# Nanobody variants against an HTH HARE-type domain-containing protein

Target, an HTH HARE-type domain-containing protein from Planctomycetota: MPIIDSILAACREVLEMEGDPQSPYWLASQMMEMKMWRASEHDVRAALENDIELRGGQSLFVKIGDDEWALRSWTGS

Starting nanobody, numbered sequentially along the chain: QVQLVESGGGLVQAGGSLRLSCAASGSISSNYLLGWYRQAPGKQRELVATINSLDRKNYADSVKGRFTISRDNAKNTVYLQMNSLKPEDTAVYYCRHLIIEGGTGTRYWGQGTQVTVSS

Predicted complex (target, then binder):
């Protein structure tokens, strides 16, 4: 397992293992289940939203629909 | 809008083969992740296989070596070739397209097709 030093690093790892878009609720639950990182659904959502606001299209994350998140790299372009 | 229609499901004996098809209607971007998922009664939906715009494929450990995902761009169709089928593969199989355009993405699901593997 790579070094997990942030909410976003944990989100990346959980999403890479799952392979499908997931809500901040699911991400927070899964990262805690795997003992990667402890964060609330609110903190996860805030971190993802802030990353998109700060980085735009350079974020590793993309929002799917209303409240799910994926890795931009999954589509390959 | 994209609509997805699965076909090719059915009843097959263990050790047999089936090929699932998922035809997409509508416009599909060049930036996608296509996939097959399945859900058995009383279980959560699980990933089976995916293929992306660069032809990168991923499989669940339980199907590696037995299932093959592929795509025919001319027909806007994705396939799942299922060989050496086991009763444990019994489930409703769903086609999923994940499409990213600009800063957001959209997920589409098909209606599902039943696969039943008898022992």
């Amino acid at each position: 397992m790579p070094i997990i030093d942030s909410i976003l690093a944990a989100c990346r790892e959980v999403l890479e293992m799952e392979g499908d878009p997931q809500s901040p609720y699911w991400l927070a639950s899964q990262m805690m289940e795997m003992k990667m990182w402890r964060a609330s659904e609110h903190d996860v959502r805030a971190a993802l939203e802030n990353d998109i606001e700060l980085r735009g299209g350079q974020s590793l994350f993309v929002k799917i629909g209303d409240d799910e998140w994926a890795l931009r790299s999954w589509t390959g372009s | 809008q994209v609509q997805l229609v699965e076909s090719g499901g059915g009843l097959v004996q263990a050790g047999g083969s089936l090929r699932l098809s998922c035809a997409a209607s509508g416009s599909i971007s060049s930036n996608y992740l296509l996939g097959w998922y399945r859900q058995a009664p009383g279980k959560q939906r699980e990933l089976v296989a995916t293929i992306n715009s660069l032809d990168r494929k991923n499989y669940a450990d339980s199907v590696k070596g037995r299932f093959t995902i592929s795509r025919d761009n001319a027909k806007n169709t994705v396939y799942l070739q299922m060989n050496s089928l086991k009763p444990e593969d019994t489930a409703v199989y769903y086609c999923r397209h994940l499409i990213i355009e600009g800063g957001t993405g959209t997920r589409y699901w098909g209606q599902g097709t039943q696969v039943t593997v008898s022992s």

All structures and binding changes described here were computed, and none was measured.

1. Replacing binder Tyr32 with Lys in CDR1 left predicted binding essentially unchanged. The tyrosine had only grazed target Trp74 and Thr75, and the lysine grazed Thr75, so little contact was at stake. The starting design was retained.

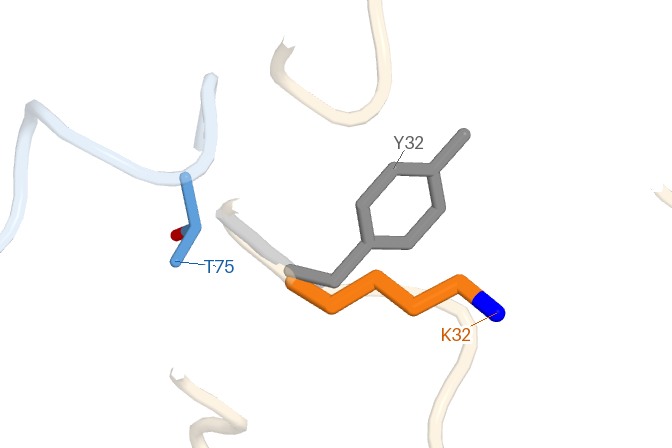
Tyr32 to Lys near target Thr75, with the old side chain gray, the new one orange and target residues blue. Dashes in these pictures mark polar contacts in a single prediction; the text follows the consensus of the predictions, so the two can differ.

2. A variant combining Leu33 to His (CDR1), Ser53 to Asn (CDR2) and Arg96 to Tyr (CDR3) had reduced predicted binding and no reliable placement on the target. Leu33 had rested against target Trp74, Ser53 had hydrogen-bonded to the Thr75 backbone, and Arg96 had formed a salt bridge with Asp20. Tyrosine cannot supply that charge, but the three effects could not be separated.

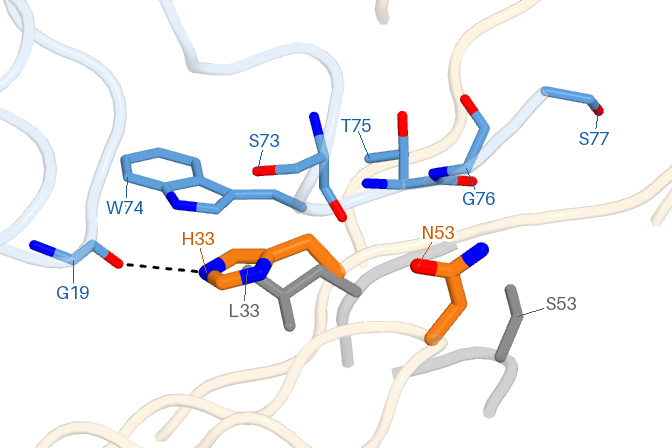
Leu33 to His and Ser53 to Asn, with target Gly19 and Ser73 through Ser77.

3. Gly105 to Asp, in CDR3, reduced predicted binding and left the complex poorly defined. The glycine had made backbone hydrogen bonds with target Lys63 and Gly65. An acidic side chain may have hindered this close approach of the main chains.

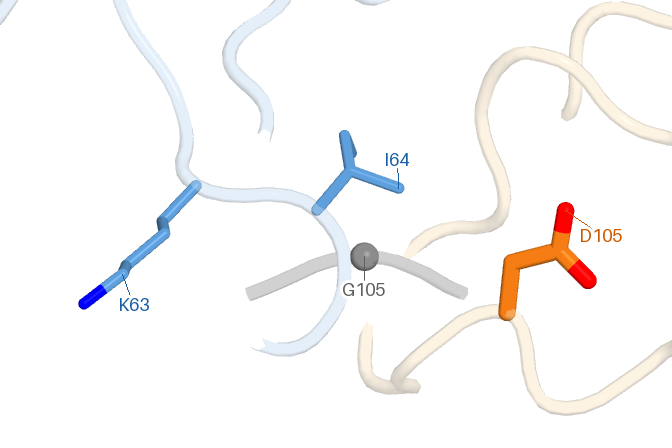
Gly105 to Asp, laid onto the earlier pose beside target Lys63 and Ile64.

4. With Asn31 to Leu in CDR1 and Asn52 to Thr in CDR2, predicted binding was reduced, and no dependable pose emerged. The asparagines had hydrogen-bonded to target Thr75 and the Trp74 backbone, respectively. Losing either amide could have mattered.

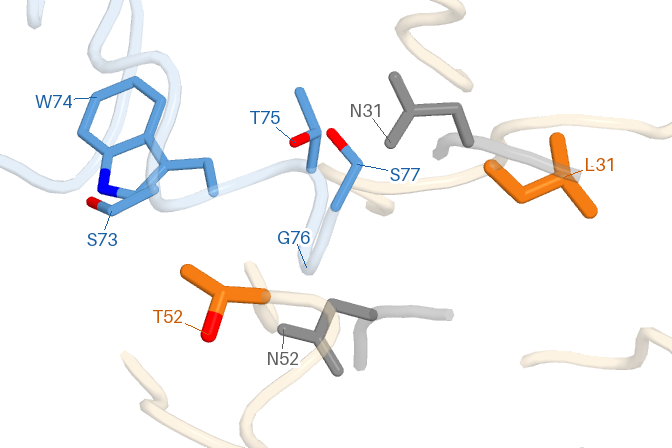
Asn31 to Leu and Asn52 to Thr, with target Ser73 through Ser77.

5. Leu33 to Ser, Ser53 to Ala and Gly105 to Ser together left predicted binding about unchanged. The binder shifted: Ser33 still met target Trp74, but positions 31, 52, 53 and 105 lost their hydrogen bonds. New contacts may have compensated, with binder Tyr37 bonding to the target Glu18 backbone and binder Ile100 reaching Trp74. The variant was not kept.

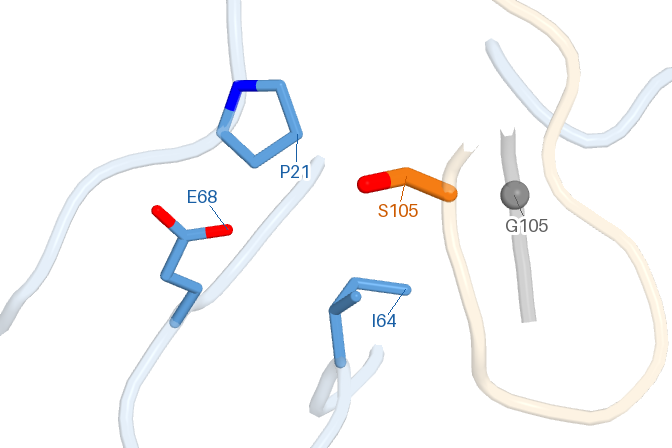
Gly105 to Ser near target Pro21, Ile64 and Glu68, with the old binder laid onto the new pose.

6. Combining Leu54 to Phe in CDR2 with Leu98 to Phe and Gly103 to Pro in CDR3 reduced predicted binding and left the binder's position uncertain. Leu54 had lain against target Gly76, and Leu98 among Pro21, Ile64 and Trp74. The larger rings may have fitted poorly, or proline may have constrained the loop.

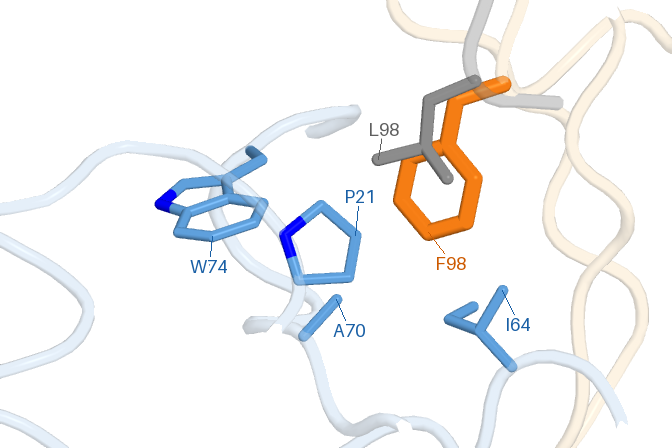
Leu98 to Phe among target Pro21, Ile64, Ala70 and Trp74.

7. Leu54 to Ala together with Gly103 to Ala improved predicted binding. Ala54 maintained contact with target Gly76, while position 103, previously only brushing the target, gained a backbone hydrogen bond with Lys63. Alanine is less flexible than glycine and may have steadied CDR3, although neither replacement was tested alone. This became the best design so far.

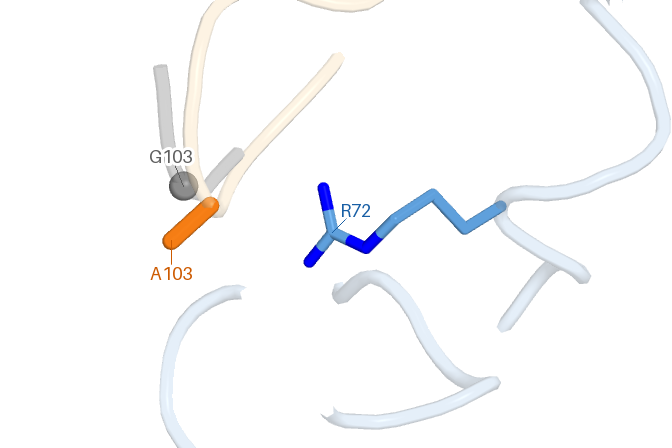
Gly103 to Ala near target Arg72.

8. Tyr32 to Leu paired with Ser53 to Ile reduced predicted binding relative to that design. Position 32 remained marginal, while Ile53 lost the serine's hydrogen bonds to target Thr75, and binder Asn31 lost one to target Ser77. A new contact between binder Ala103 and target Ile52 apparently did not offset these losses.

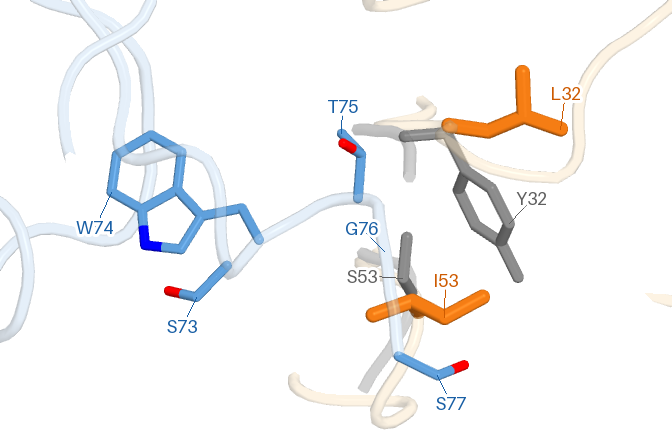
Tyr32 to Leu and Ser53 to Ile near target Ser73 through Ser77, with the old binder laid onto the new pose.

9. Asn52 to Thr, made alone, reduced predicted binding and gave no trustworthy pose. The shorter, branched threonine probably could not reproduce the asparagine's hydrogen bond to the target Trp74 backbone or its fit against Thr75. This replacement might therefore have sufficed to impair variant 4.

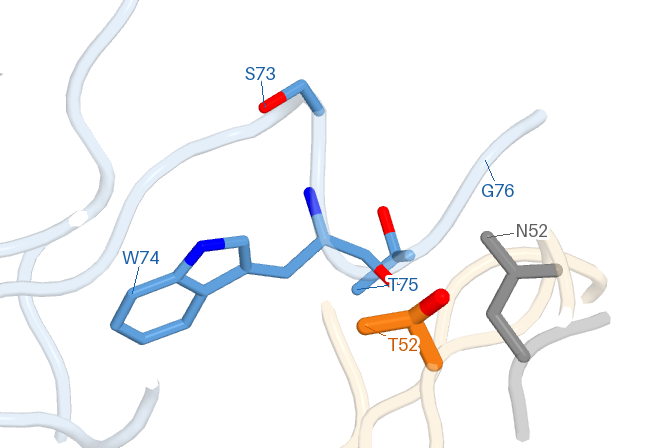
Asn52 to Thr beside target Ser73 through Gly76.

10. When Tyr32 to Leu was joined by Gly105 to Leu and Arg107 to Trp in CDR3, predicted binding was greatly reduced, and the binder could not be placed reliably. Arg107 had formed salt bridges with target Asp20 and Glu68, which tryptophan cannot make. Leu105 may also have crowded the backbone pairing with Lys63 and Gly65.

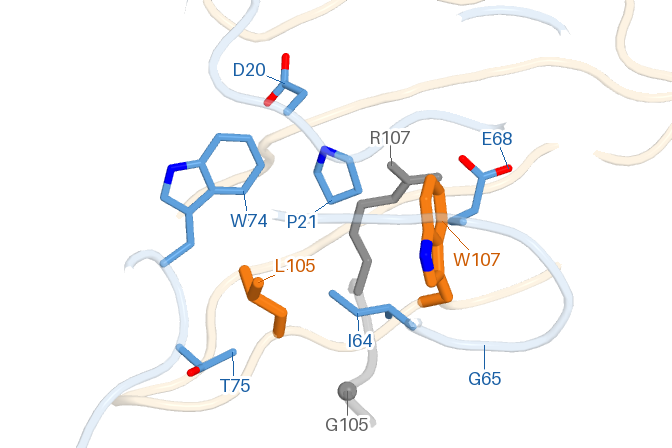
Gly105 to Leu and Arg107 to Trp, with target Asp20, Pro21, Ile64, Gly65 and Glu68.

11. Asn52 to Thr, Glu101 to Asp and Arg107 to Ser in combination sharply reduced predicted binding, leaving the pose unresolved. Glu101, in CDR3, had made no lasting target contact, whereas Ser107 could not preserve the arginine's salt bridges. Because Thr52 was unfavorable alone, the other replacements could not be judged individually.

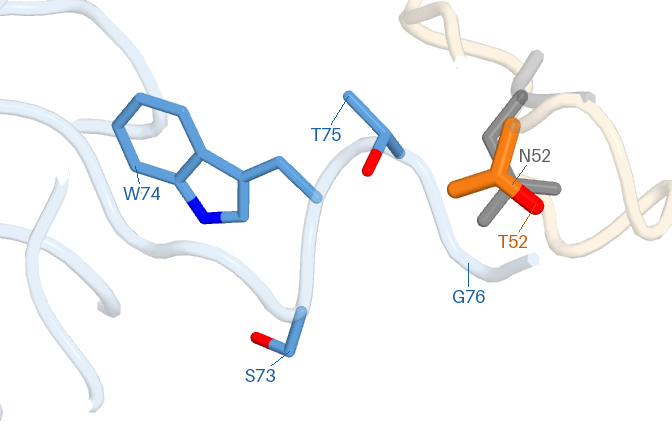
Asn52 to Thr, with target Ser73 through Gly76.

12. With Asn31 to Leu, Tyr32 to Leu and Ser53 to Gly, predicted binding was improved. The pose shifted, bringing Leu32 against target Arg72 and Trp74, while Leu31 made only light contact. Gly53 formed a backbone hydrogen bond with Trp74 in place of the serine's bonds to Thr75. Binder Asn52 traded its hydrogen bond for contact against Trp74, and Ala103 lost its bond to target Lys63. Since Leu32 had stayed marginal in variant 8, its new fit probably depended on the accompanying replacements. All three were carried forward.

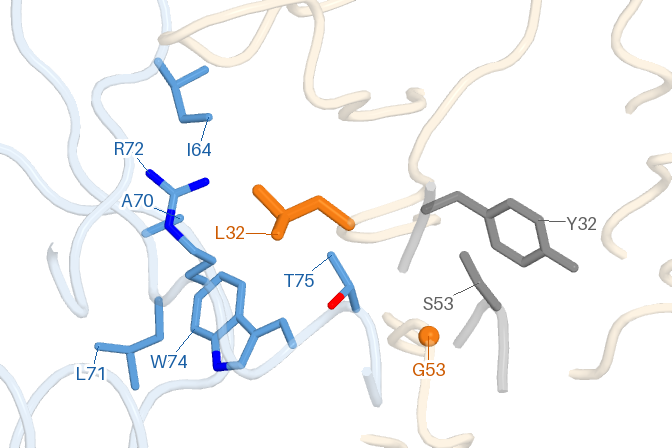
Tyr32 to Leu and Ser53 to Gly, with target Ile64, Ala70 through Arg72, Trp74 and Thr75.

13. Asn52 to Tyr greatly reduced predicted binding compared with this new best design. The tyrosine kept contact with target Trp74 and also reached Gly19, so the contacts did not explain the loss.

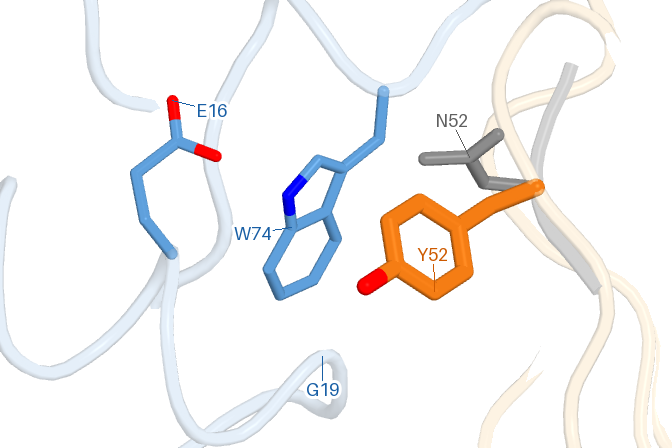
Asn52 to Tyr near target Glu16, Gly19 and Trp74.

14. Arg107 to Ser on its own improved predicted binding. In the shifted pose, the arginine had lain against target Ile64 and paired with Glu68, but no longer with Asp20; serine only skimmed Ile64. Binder Leu32 gained contact with target Thr75, Leu33 moved from Asp20 to Pro21, and Tyr37 settled against Asp20. The smaller side chain may have allowed better seating, while binder Arg96 paired with both Asp20 and Glu68. This became the best design so far.

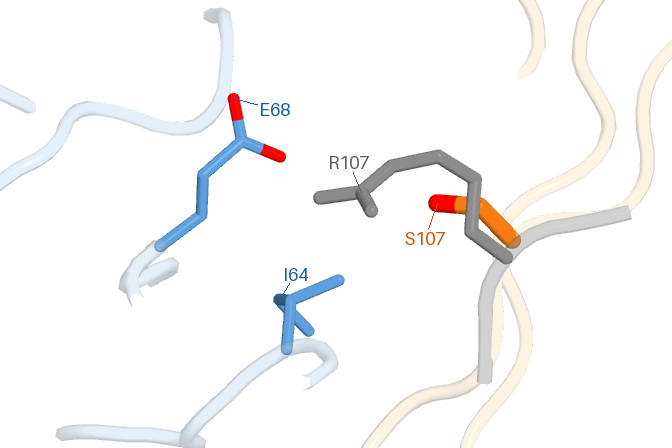
Arg107 to Ser near target Ile64 and Glu68.

15. Leu33 to Ile with Leu98 to Phe strongly reduced predicted binding and yielded no well-defined complex. Both leucines had contacted target Pro21, with Leu33 also meeting Trp74 and Leu98 meeting Ile64. The replacements were hydrophobic too, suggesting that shape mattered at one or both positions.

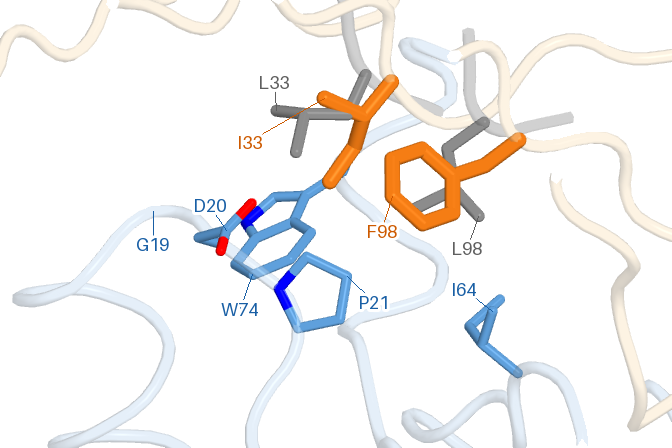
Leu33 to Ile and Leu98 to Phe, with target Gly19 through Pro21, Ile64 and Trp74.

16. For Gly53 to Leu and Arg56 to Pro in CDR2, combined with Ile100 to Val in CDR3, predicted binding was greatly reduced. Leu53 kept the backbone bond to target Trp74 and added contact with Thr75, Val100 still met Val62, and Pro56 lost only a glancing contact with Glu16. These contacts did not account for the decline, although leucine or proline may have strained CDR2.

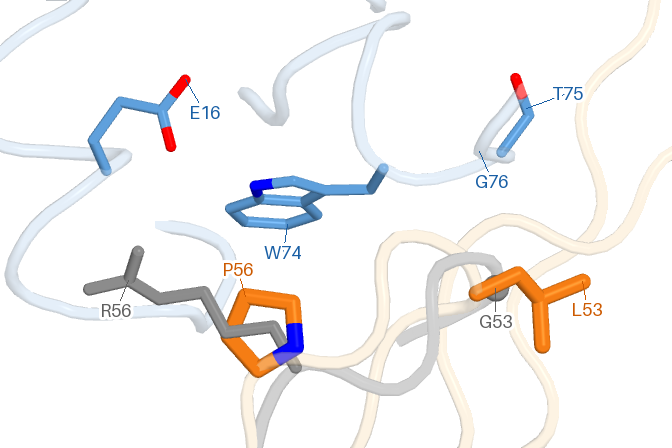
Gly53 to Leu and Arg56 to Pro, with target Glu16 and Trp74 through Gly76.

17. Leu32 to Phe reduced predicted binding. The ring gave up target Arg72, kept Thr75 and reached Val62, Ala70, Leu71 and Trp74. Binder Ala103 regained its bond to target Lys63, but Ala54 lost a backbone hydrogen bond with Trp74. The bulkier residue may thus have widened its own contact at the expense of CDR2.

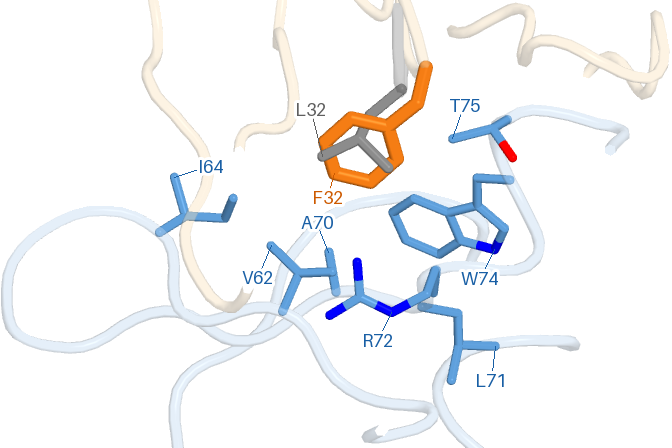
Leu32 to Phe among target Val62, Ile64, Ala70 through Arg72, Trp74 and Thr75.

Variant 14 was the best overall, with a confidently modelled interface and predicted binding greatly improved over the start. It carried Asn31 to Leu, Tyr32 to Leu, Ser53 to Gly, Leu54 to Ala, Gly103 to Ala and Arg107 to Ser.

Final sequence: QVQLVESGGGLVQAGGSLRLSCAASGSISSLLLLGWYRQAPGKQRELVATINGADRKNYADSVKGRFTISRDNAKNTVYLQMNSLKPEDTAVYYCRHLIIEGATGTSYWGQGTQVTVSS

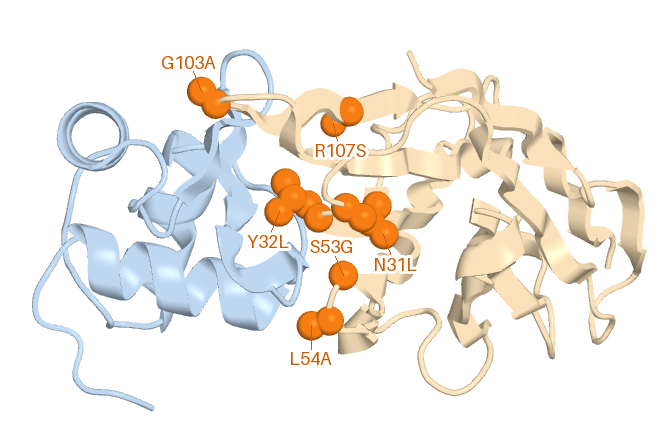
The final complex, with the target pale blue, the binder pale orange and side chains differing from the start as orange spheres.

Against this target, the predictions favored medium-sized aliphatic side chains: binder Leu32 against target Arg72 and Thr75, Leu33 against Pro21 and Trp74, Leu98 against Pro21 and Ile64, and Ile100 against Val62. They also favored small residues where main chains met, with binder Gly53 and Ala54 bonding to target Trp74, and Gly105 to Lys63. Asparagine remained the preferred residue at binder position 52, beside Trp74.

Target Asp20 and Glu68 were served by the positive charge of binder Arg96, with framework Tyr37 hydrogen-bonding to Asp20 and framework Leu47 and CDR2 Thr50 lying against it. In the final pose, serine was favored over another arginine at binder position 107. The predictions argued against Thr or Tyr at binder position 52, Phe at 32 and Asp at 105. Phe98, bulky residues at 53 and CDR prolines were also suspect, although they were tried only in combinations.